# A nanobody against ferredoxin

A cysteine sits in a surface loop of ferredoxin, a small electron-carrying protein, with isoleucines close by on either side and acidic residues farther out. This patch is the target of a 125-residue nanobody, whose positions are numbered sequentially rather than by an antibody scheme.

Target sequence: MADIHDAFPENIEGPYYVDEQCIACGICPTEAPDHFKMSDDESHAYVYKQPENEEEESACDDALSSCPVSAIGDDG

Starting nanobody: DVQLVESGGGLVQPGGSLRLSCAASGRTSSISMMGWFRQAPGKEREFVVAIKRDGTIKDAVSLEGRFTISRDNAKNTVYLQINSLRPEDTAVYYCASIAEVYDYRRGRPVVEMYWGQGTLVTVSS

Predicted starting complex, target first:
């Protein structure tokens, strides 16, 4: 389970975030490219845009569910 | 599209070592990361270690560096060296790979995870 206190600083403020458990697998940026991307050094992913409607929220939830290390939280 | 075959599991004594192998076949050029997870009896599957195409290694902090991944690119094979084995390391060890696949429903590439069948490691006195 993700922990907001371990979230990467690049995450834009909002409910979704990526924490330090991230292994840089690249799944979430390809699942929800409008919301997740890799850091410049590709060491982790982060949220660059929070969802603004139910469709976008569903996409972020799909990315959260697909993370193999449960590094994505929605309690931010 | 990507197939993974693990080998090398077995019974070992505490304090011993074991080397697991995972050979990838199929669309191996699309693999960006390979690694290992494990699932102990009655527990959820947990991440152990992975290696990216560029050689970067990610490992689980809780495992104290006792697990070392290495790779033979010519054979599309990764290895897991497990040292100082403890009874709590008893688990089914799964090889996993991350590979790019085309998602026809979305009309774009996505990245998906592929799993092997697992190899059992038992640590007992």
């Amino acid at each position: 389970m993700a922990d907001i206190h371990d979230a990467f600083p690049e995450n834009i403020e909002g409910p979704y975030y990526v924490d330090e458990q991230c292994i840089a697998c690249g799944i979430c940026p390809t699942e929800a490219p409008d919301h997740f991307k890799m850091s410049d050094d590709e060491s982790h992913a982060y949220v660059y845009k929070q969802p603004e409607n139910e469709e976008e929220e569903s996409a972020c939830d799909d990315a959260l569910s697909s993370c193999p290390v449960s590094a994505i939280g929605d309690d931010g | 599209d990507v197939q993974l075959v693990e080998s090398g599991g077995g019974l070992v004594q505490p304090g011993g070592s074991l080397r697991l192998s995972c050979a990838a076949s199929g669309r191996t050029s699309s693999i960006s990361m390979m690694g290992w997870f494990r699932q102990a009896p009655g527990k959820e599957r947990e991440f152990v270690v992975a290696i990216k195409r560029d050689g970067t290694i990610k490992d689980a902090v809780s495992l104290e560096g006792r697990f070392t991944i290495s790779r033979d690119n010519a054979k599309n094979t990764v290895y897991l060296q497990i040292n100082s084995l403890r009874p709590e390391d008893t688990a089914v060890y799964y090889c996993a790979s991350i590979a790019e696949v085309y998602d026809y429903r979305r009309g774009r590439p996505v990245v998906e995870m592929y799993w092997g069948q697992g190899t059992l490691v038992t640590v007992s006195s």

All structures and effects on binding described here are computed by a model, not measured in the laboratory.

At the start, the nanobody's Met33 rests on the target's Ile23 and Cys25, while its framework residues Phe37 and Phe47 between them cover Ile23, Pro68 and Val69. In CDR2, Lys52 and Lys58 hydrogen-bond to the target backbone at Glu42 and Ser43. CDR3 runs past Cys25 and along the helix bearing Ile27, Thr30 and Glu31. Every substitution below is in the nanobody and is made on the best design so far.

## CDR3 beside the target's Cys25

What does I98L do in CDR3? It makes a better predicted binder. Ile98 touches only the target's Cys25, whereas leucine reaches Ile27 as well. Leucine branches one carbon farther from the backbone, which may place its methyl groups better on this nonpolar patch. The substitution is carried forward.

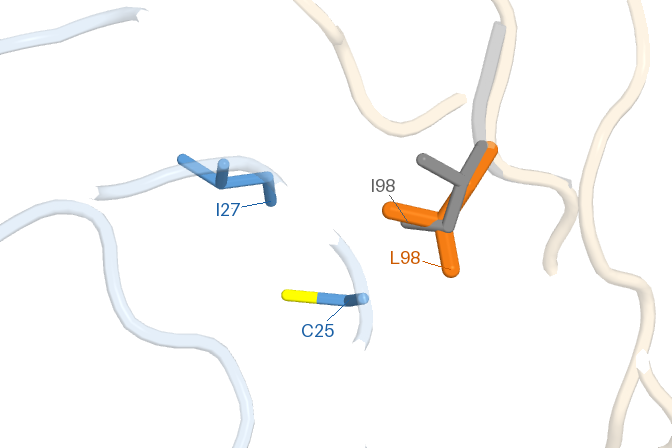
I98L beside Cys25 and Ile27, with the old side chain in gray, the new one in orange and target residues in blue. In every panel, a dashed line is a polar contact in that particular model; a bond that most other predictions lack is treated as absent in the text.

How does L98M fare at the same position? Predicted affinity increases again, and Met98 is kept. It stays against Cys25 and gives up leucine's contact with Ile27, which the nanobody's Met113 now touches. A flexible, unbranched side chain may let the neighboring residues settle together more comfortably.

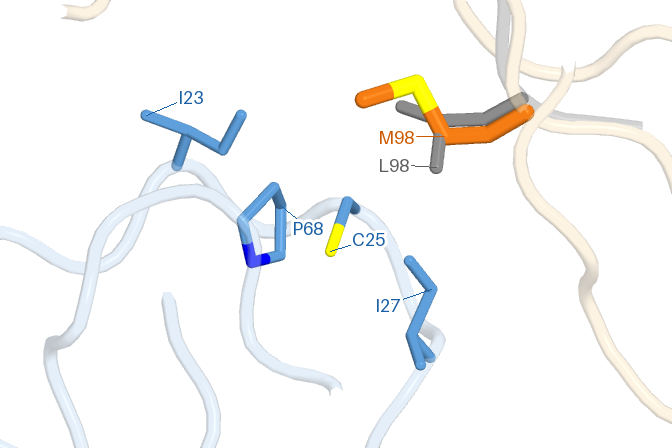
L98M with the target's Ile23, Cys25, Ile27 and Pro68.

## CDR3 along the target's helix

What happens with V111H, farther along CDR3? Predicted affinity decreases sharply. Val111 lies against the target's Gly26 and Ile27 and makes a backbone hydrogen bond with Thr30. With histidine, the model cannot place the nanobody reliably, so the new contacts are unknown. A larger, polar ring may suit this close approach poorly.

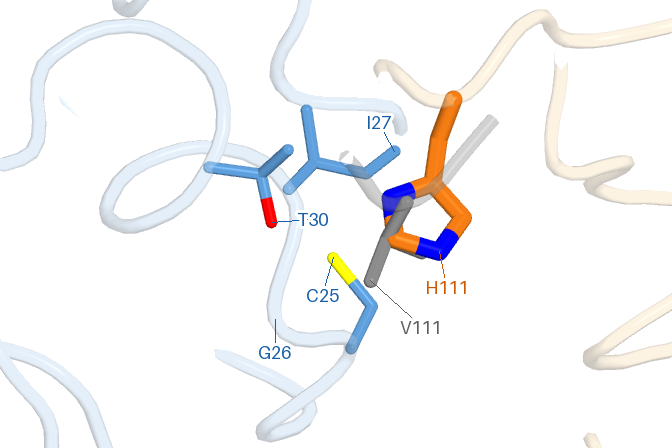
V111H near the target's Cys25, Gly26, Ile27 and Thr30.

And the pair V110L+V111H? This too is a much poorer predicted binder. The two valines normally cover the target's Gly26, Ile27 and Thr30, but with both replaced there is again no trustworthy arrangement to inspect. Histidine alone causes a large loss, so this design says little about leucine.

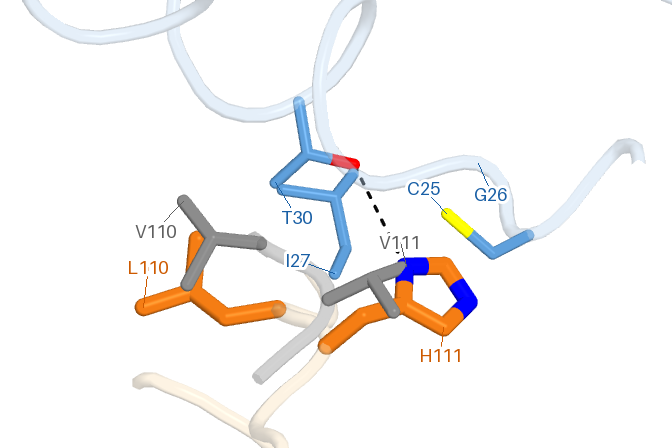
V110L+V111H with the target's Cys25, Gly26, Ile27 and Thr30.

What does V110L do by itself? Predicted affinity decreases. Leucine rests on the target's Thr30 just as valine does, and the nanobody's Val111 even gains packing against that threonine. The contacts do not explain the loss, though valine's branch next to the backbone might help hold the loop's shape.

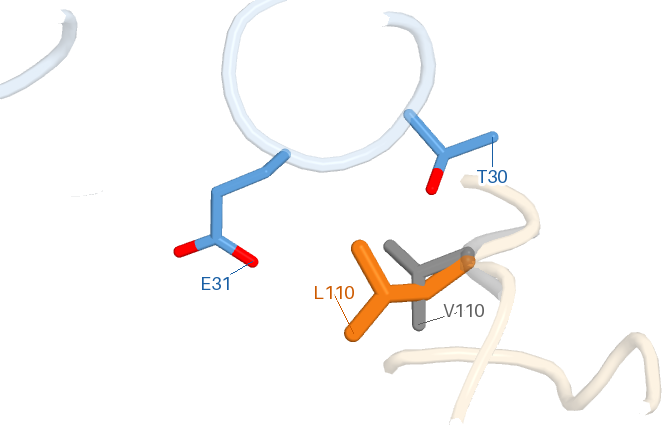
V110L beside the target's Thr30 and Glu31.

## CDR2 and the acidic loop

How does the nanobody respond to T56R+E112R, in CDR2 and CDR3 respectively? The result is a better predicted binder. Thr56 has no stable contact with the target, but the longer Arg56 hydrogen-bonds to the backbone of Asp41. Position 112 makes no lasting contact as either glutamate or arginine.

Both substitutions make the nanobody more positive, which plausibly suits so acidic a target. Because they arrive together, neither can take sole credit. Both join Met98 in the best design so far.

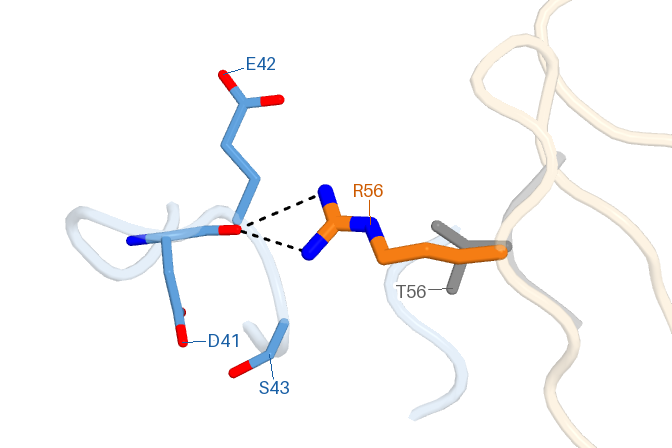
T56R beside the target's Asp41, Glu42 and Ser43.

## The nonpolar patch around Cys25 and Ile27

With those arginines present, what does V111H do? Predicted affinity still falls steeply, although this time the contacts can be read. His111 keeps valine's contacts with the target's Gly26 and Ile27 and the backbone bond with Thr30. It also packs against Thr30 and hydrogen-bonds to the backbone of Cys25. The added contacts may not repay the cost of crowding a polar ring against the target and stripping away its water.

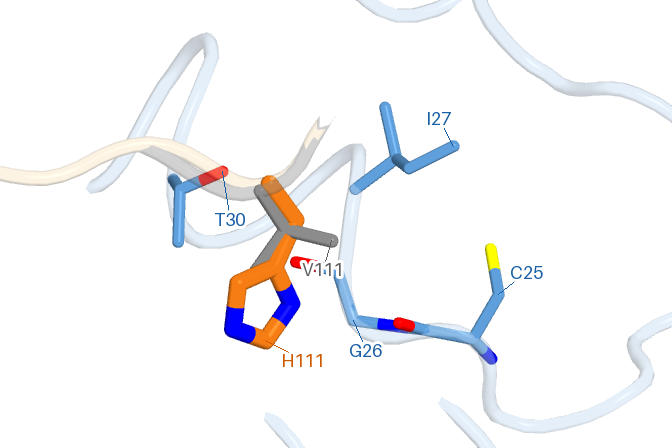
V111H with the target's Cys25, Gly26, Ile27 and Thr30.

What follows from M98I, which restores the starting residue? The design is a poorer predicted binder. Isoleucine still touches the target's Cys25, but the nanobody's Met113 loses its contact with Ile27. This agrees with the earlier preference for methionine and suggests that position 98 acts partly through its neighbors.

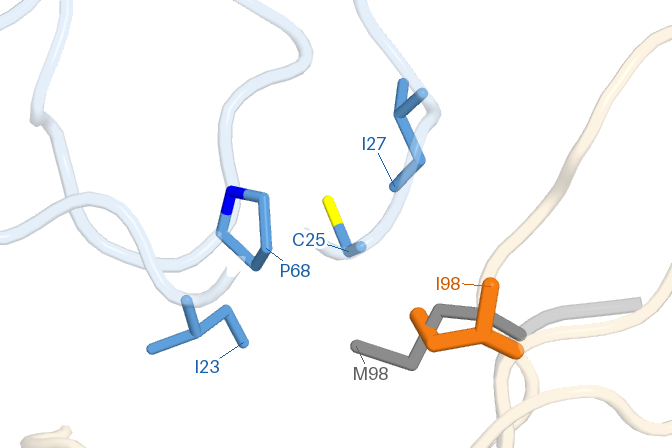
M98I among the target's Ile23, Cys25, Ile27 and Pro68.

How does a nonpolar ring behave, in V111F? There is a large decrease in predicted affinity. Phe111 retains valine's contacts and adds packing on the target's Thr30, while the nanobody's Met98 reaches Ile27. Since phenylalanine and histidine both fare badly, bulk is a likelier common cause than polarity. Gly26 has no side chain, so position 111 probably lies close to the target's backbone with little room to spare.

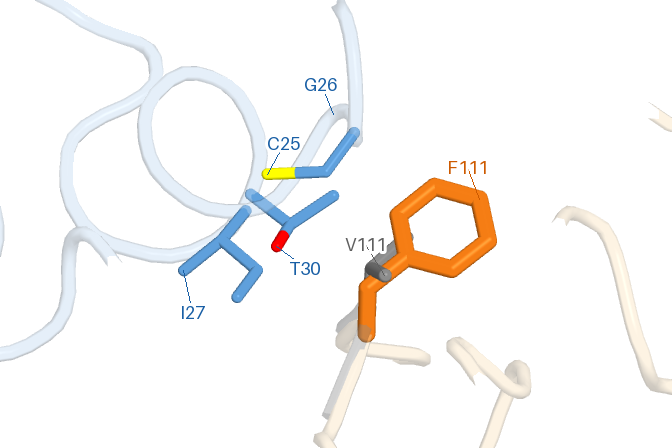
V111F near the target's Cys25, Gly26, Ile27 and Thr30.

## The edge at Asp41

What is the effect of R56Q? Predicted affinity decreases. Arginine's hydrogen bond to the backbone of the target's Asp41 disappears, and the shorter, neutral glutamine only grazes Glu42 and Ser43. Arg112 is still present, so Arg56 appears to contribute in its own right, through reach, charge or both.

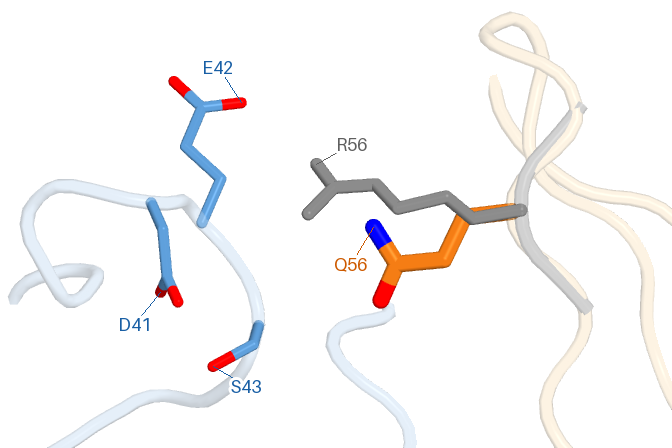
R56Q with the target's Asp41, Glu42 and Ser43.

## Contacts with Pro68 and Thr30

Where does M113F lead, near the end of CDR3? It gives a far poorer predicted binder. Both side chains lie against the target's Ile27 and Pro68, so the contacts alone offer no reason. Methionine can bend to fit between two surfaces, and a rigid ring may be unable to follow the same path.

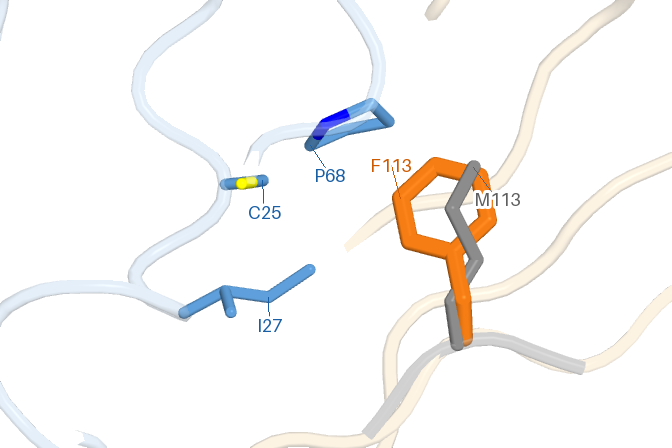
M113F with the target's Cys25, Ile27 and Pro68.

What about V110I? Predicted affinity is essentially unchanged, and valine stays in the best design so far. Isoleucine meets the target's Thr30 as valine does. Unlike leucine, it shares valine's branch at the beta carbon, supporting the idea that shape near the backbone matters here.

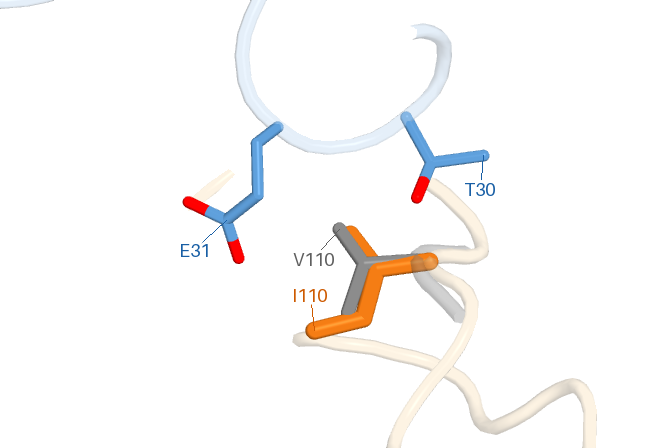
V110I beside the target's Thr30 and Glu31.

How does P109Y+V111H turn out? Predicted affinity drops a long way. Position 109 only brushes the target's Thr30, whether it is proline or tyrosine. His111 packs on Gly26, Ile27 and Thr30 and hydrogen-bonds to the Gly26 backbone, but valine's backbone bond with Thr30 is gone. The nanobody's Met98 also picks up Ile27. Histidine is enough to account for a large loss, leaving tyrosine's own effect uncertain.

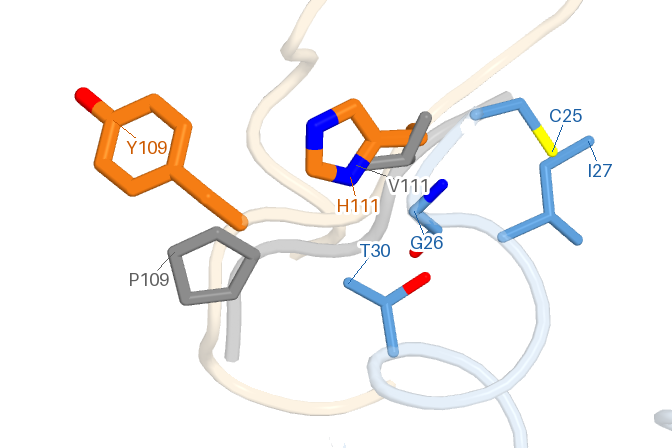
P109Y+V111H with the target's Cys25, Gly26, Ile27 and Thr30.

What does V110Y bring? The outcome is a poorer predicted binder. Tyrosine rests on the target's Thr30 like the valine it replaces, finding no new partner for its ring or hydroxyl. Like leucine, it lacks a beta branch, which may be why neither matches valine or isoleucine.

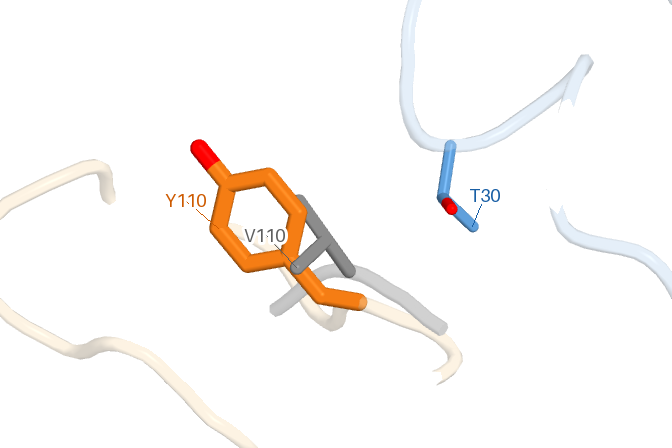
V110Y beside the target's Thr30.

## CDR1 and CDR3 at Cys25

What happens when a CDR1 substitution joins one in CDR3, in S32Y+M98I? Predicted affinity decreases greatly. Tyr32, like serine, makes only glancing contact with the target's Cys25, and Ile98 packs on that cysteine as methionine does. M98I alone costs less, so tyrosine seems to add a penalty in this combination, though the contacts do not show why.

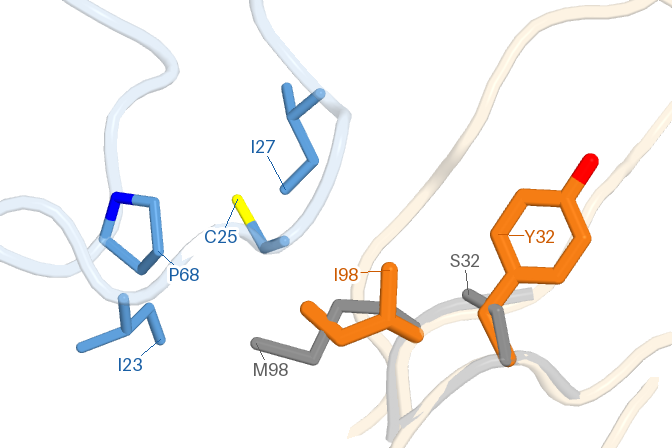
S32Y+M98I with the target's Ile23, Cys25, Ile27 and Pro68.

## Charges around the rim

What comes of reversing two CDR3 charges with R106D+R108E? The nanobody becomes a much poorer predicted binder. Arg106 forms a salt bridge with the target's Glu31, while Arg108 hydrogen-bonds to the Thr30 backbone and lies against Pro33. Neither acidic replacement holds any stable contact. Lost interactions and repulsion from the negative surface probably both contribute, but the two positions' shares cannot be separated.

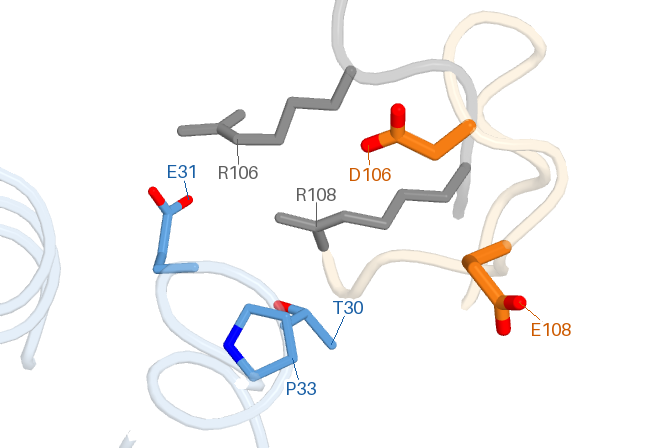
R106D+R108E near the target's Thr30, Glu31 and Pro33.

How does K52R+V111H fare, spanning CDR2 and CDR3? Predicted affinity decreases, though by less than with V111H alone. Arg52 keeps lysine's hydrogen bond to the backbone of the target's Glu42 and adds a salt bridge to its side chain, while giving up contact with Ala24. His111 again adds packing on Thr30 and a bond to the Cys25 backbone, and the nanobody's Met98 touches Ile27. The salt bridge may offset part of histidine's cost, but K52R is never tested alone. Neither substitution is kept.

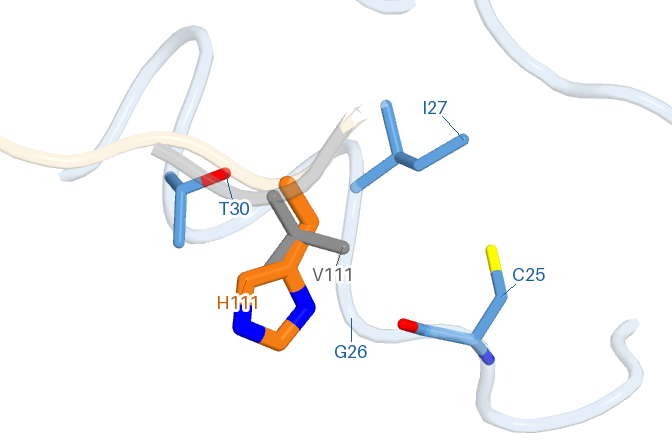
V111H near the target's Cys25, Gly26, Ile27 and Thr30.

## What this ferredoxin surface wants

The best design overall carries T56R+I98M+E112R. It is a far better predicted binder than the starting nanobody, and its interface is modelled with confidence.

Final nanobody: DVQLVESGGGLVQPGGSLRLSCAASGRTSSISMMGWFRQAPGKEREFVVAIKRDGRIKDAVSLEGRFTISRDNAKNTVYLQINSLRPEDTAVYYCASMAEVYDYRRGRPVVRMYWGQGTLVTVSS

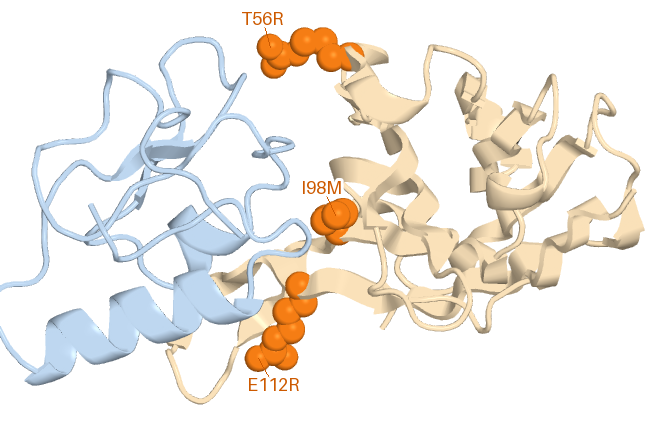
The whole final complex, with ferredoxin in pale blue, the nanobody in pale orange and the side chains that differ from the start as orange spheres.

At the center, the predictions favor nonpolar side chains of modest size. Flexible methionines suit nanobody position 98, against the target's Cys25, and position 113, against Ile27 and Pro68. Position 111 does best as a compact valine over Gly26 and Ile27, and position 110 prefers beta-branched valine or isoleucine on Thr30. The nanobody's Met33, Phe37 and Phe47 complete the nonpolar surface, although no alternatives to them are tested.

Around the rim, the predictions favor long, positive side chains. Arg56 reaches the target's Asp41 backbone, and Arg106 and Arg108 engage Glu31, Thr30 and Pro33. Lys52 and Lys58 bond to the backbone of the acidic loop, while Arg112 adds positive charge without a direct contact or a separately established benefit.

The predictions argue against rings at positions 111 and 113, leucine or tyrosine at 110, and acidic residues at the 106 and 108 pair. On this surface, a close fit and complementary charge appear to matter more than extra contacts from a bigger side chain.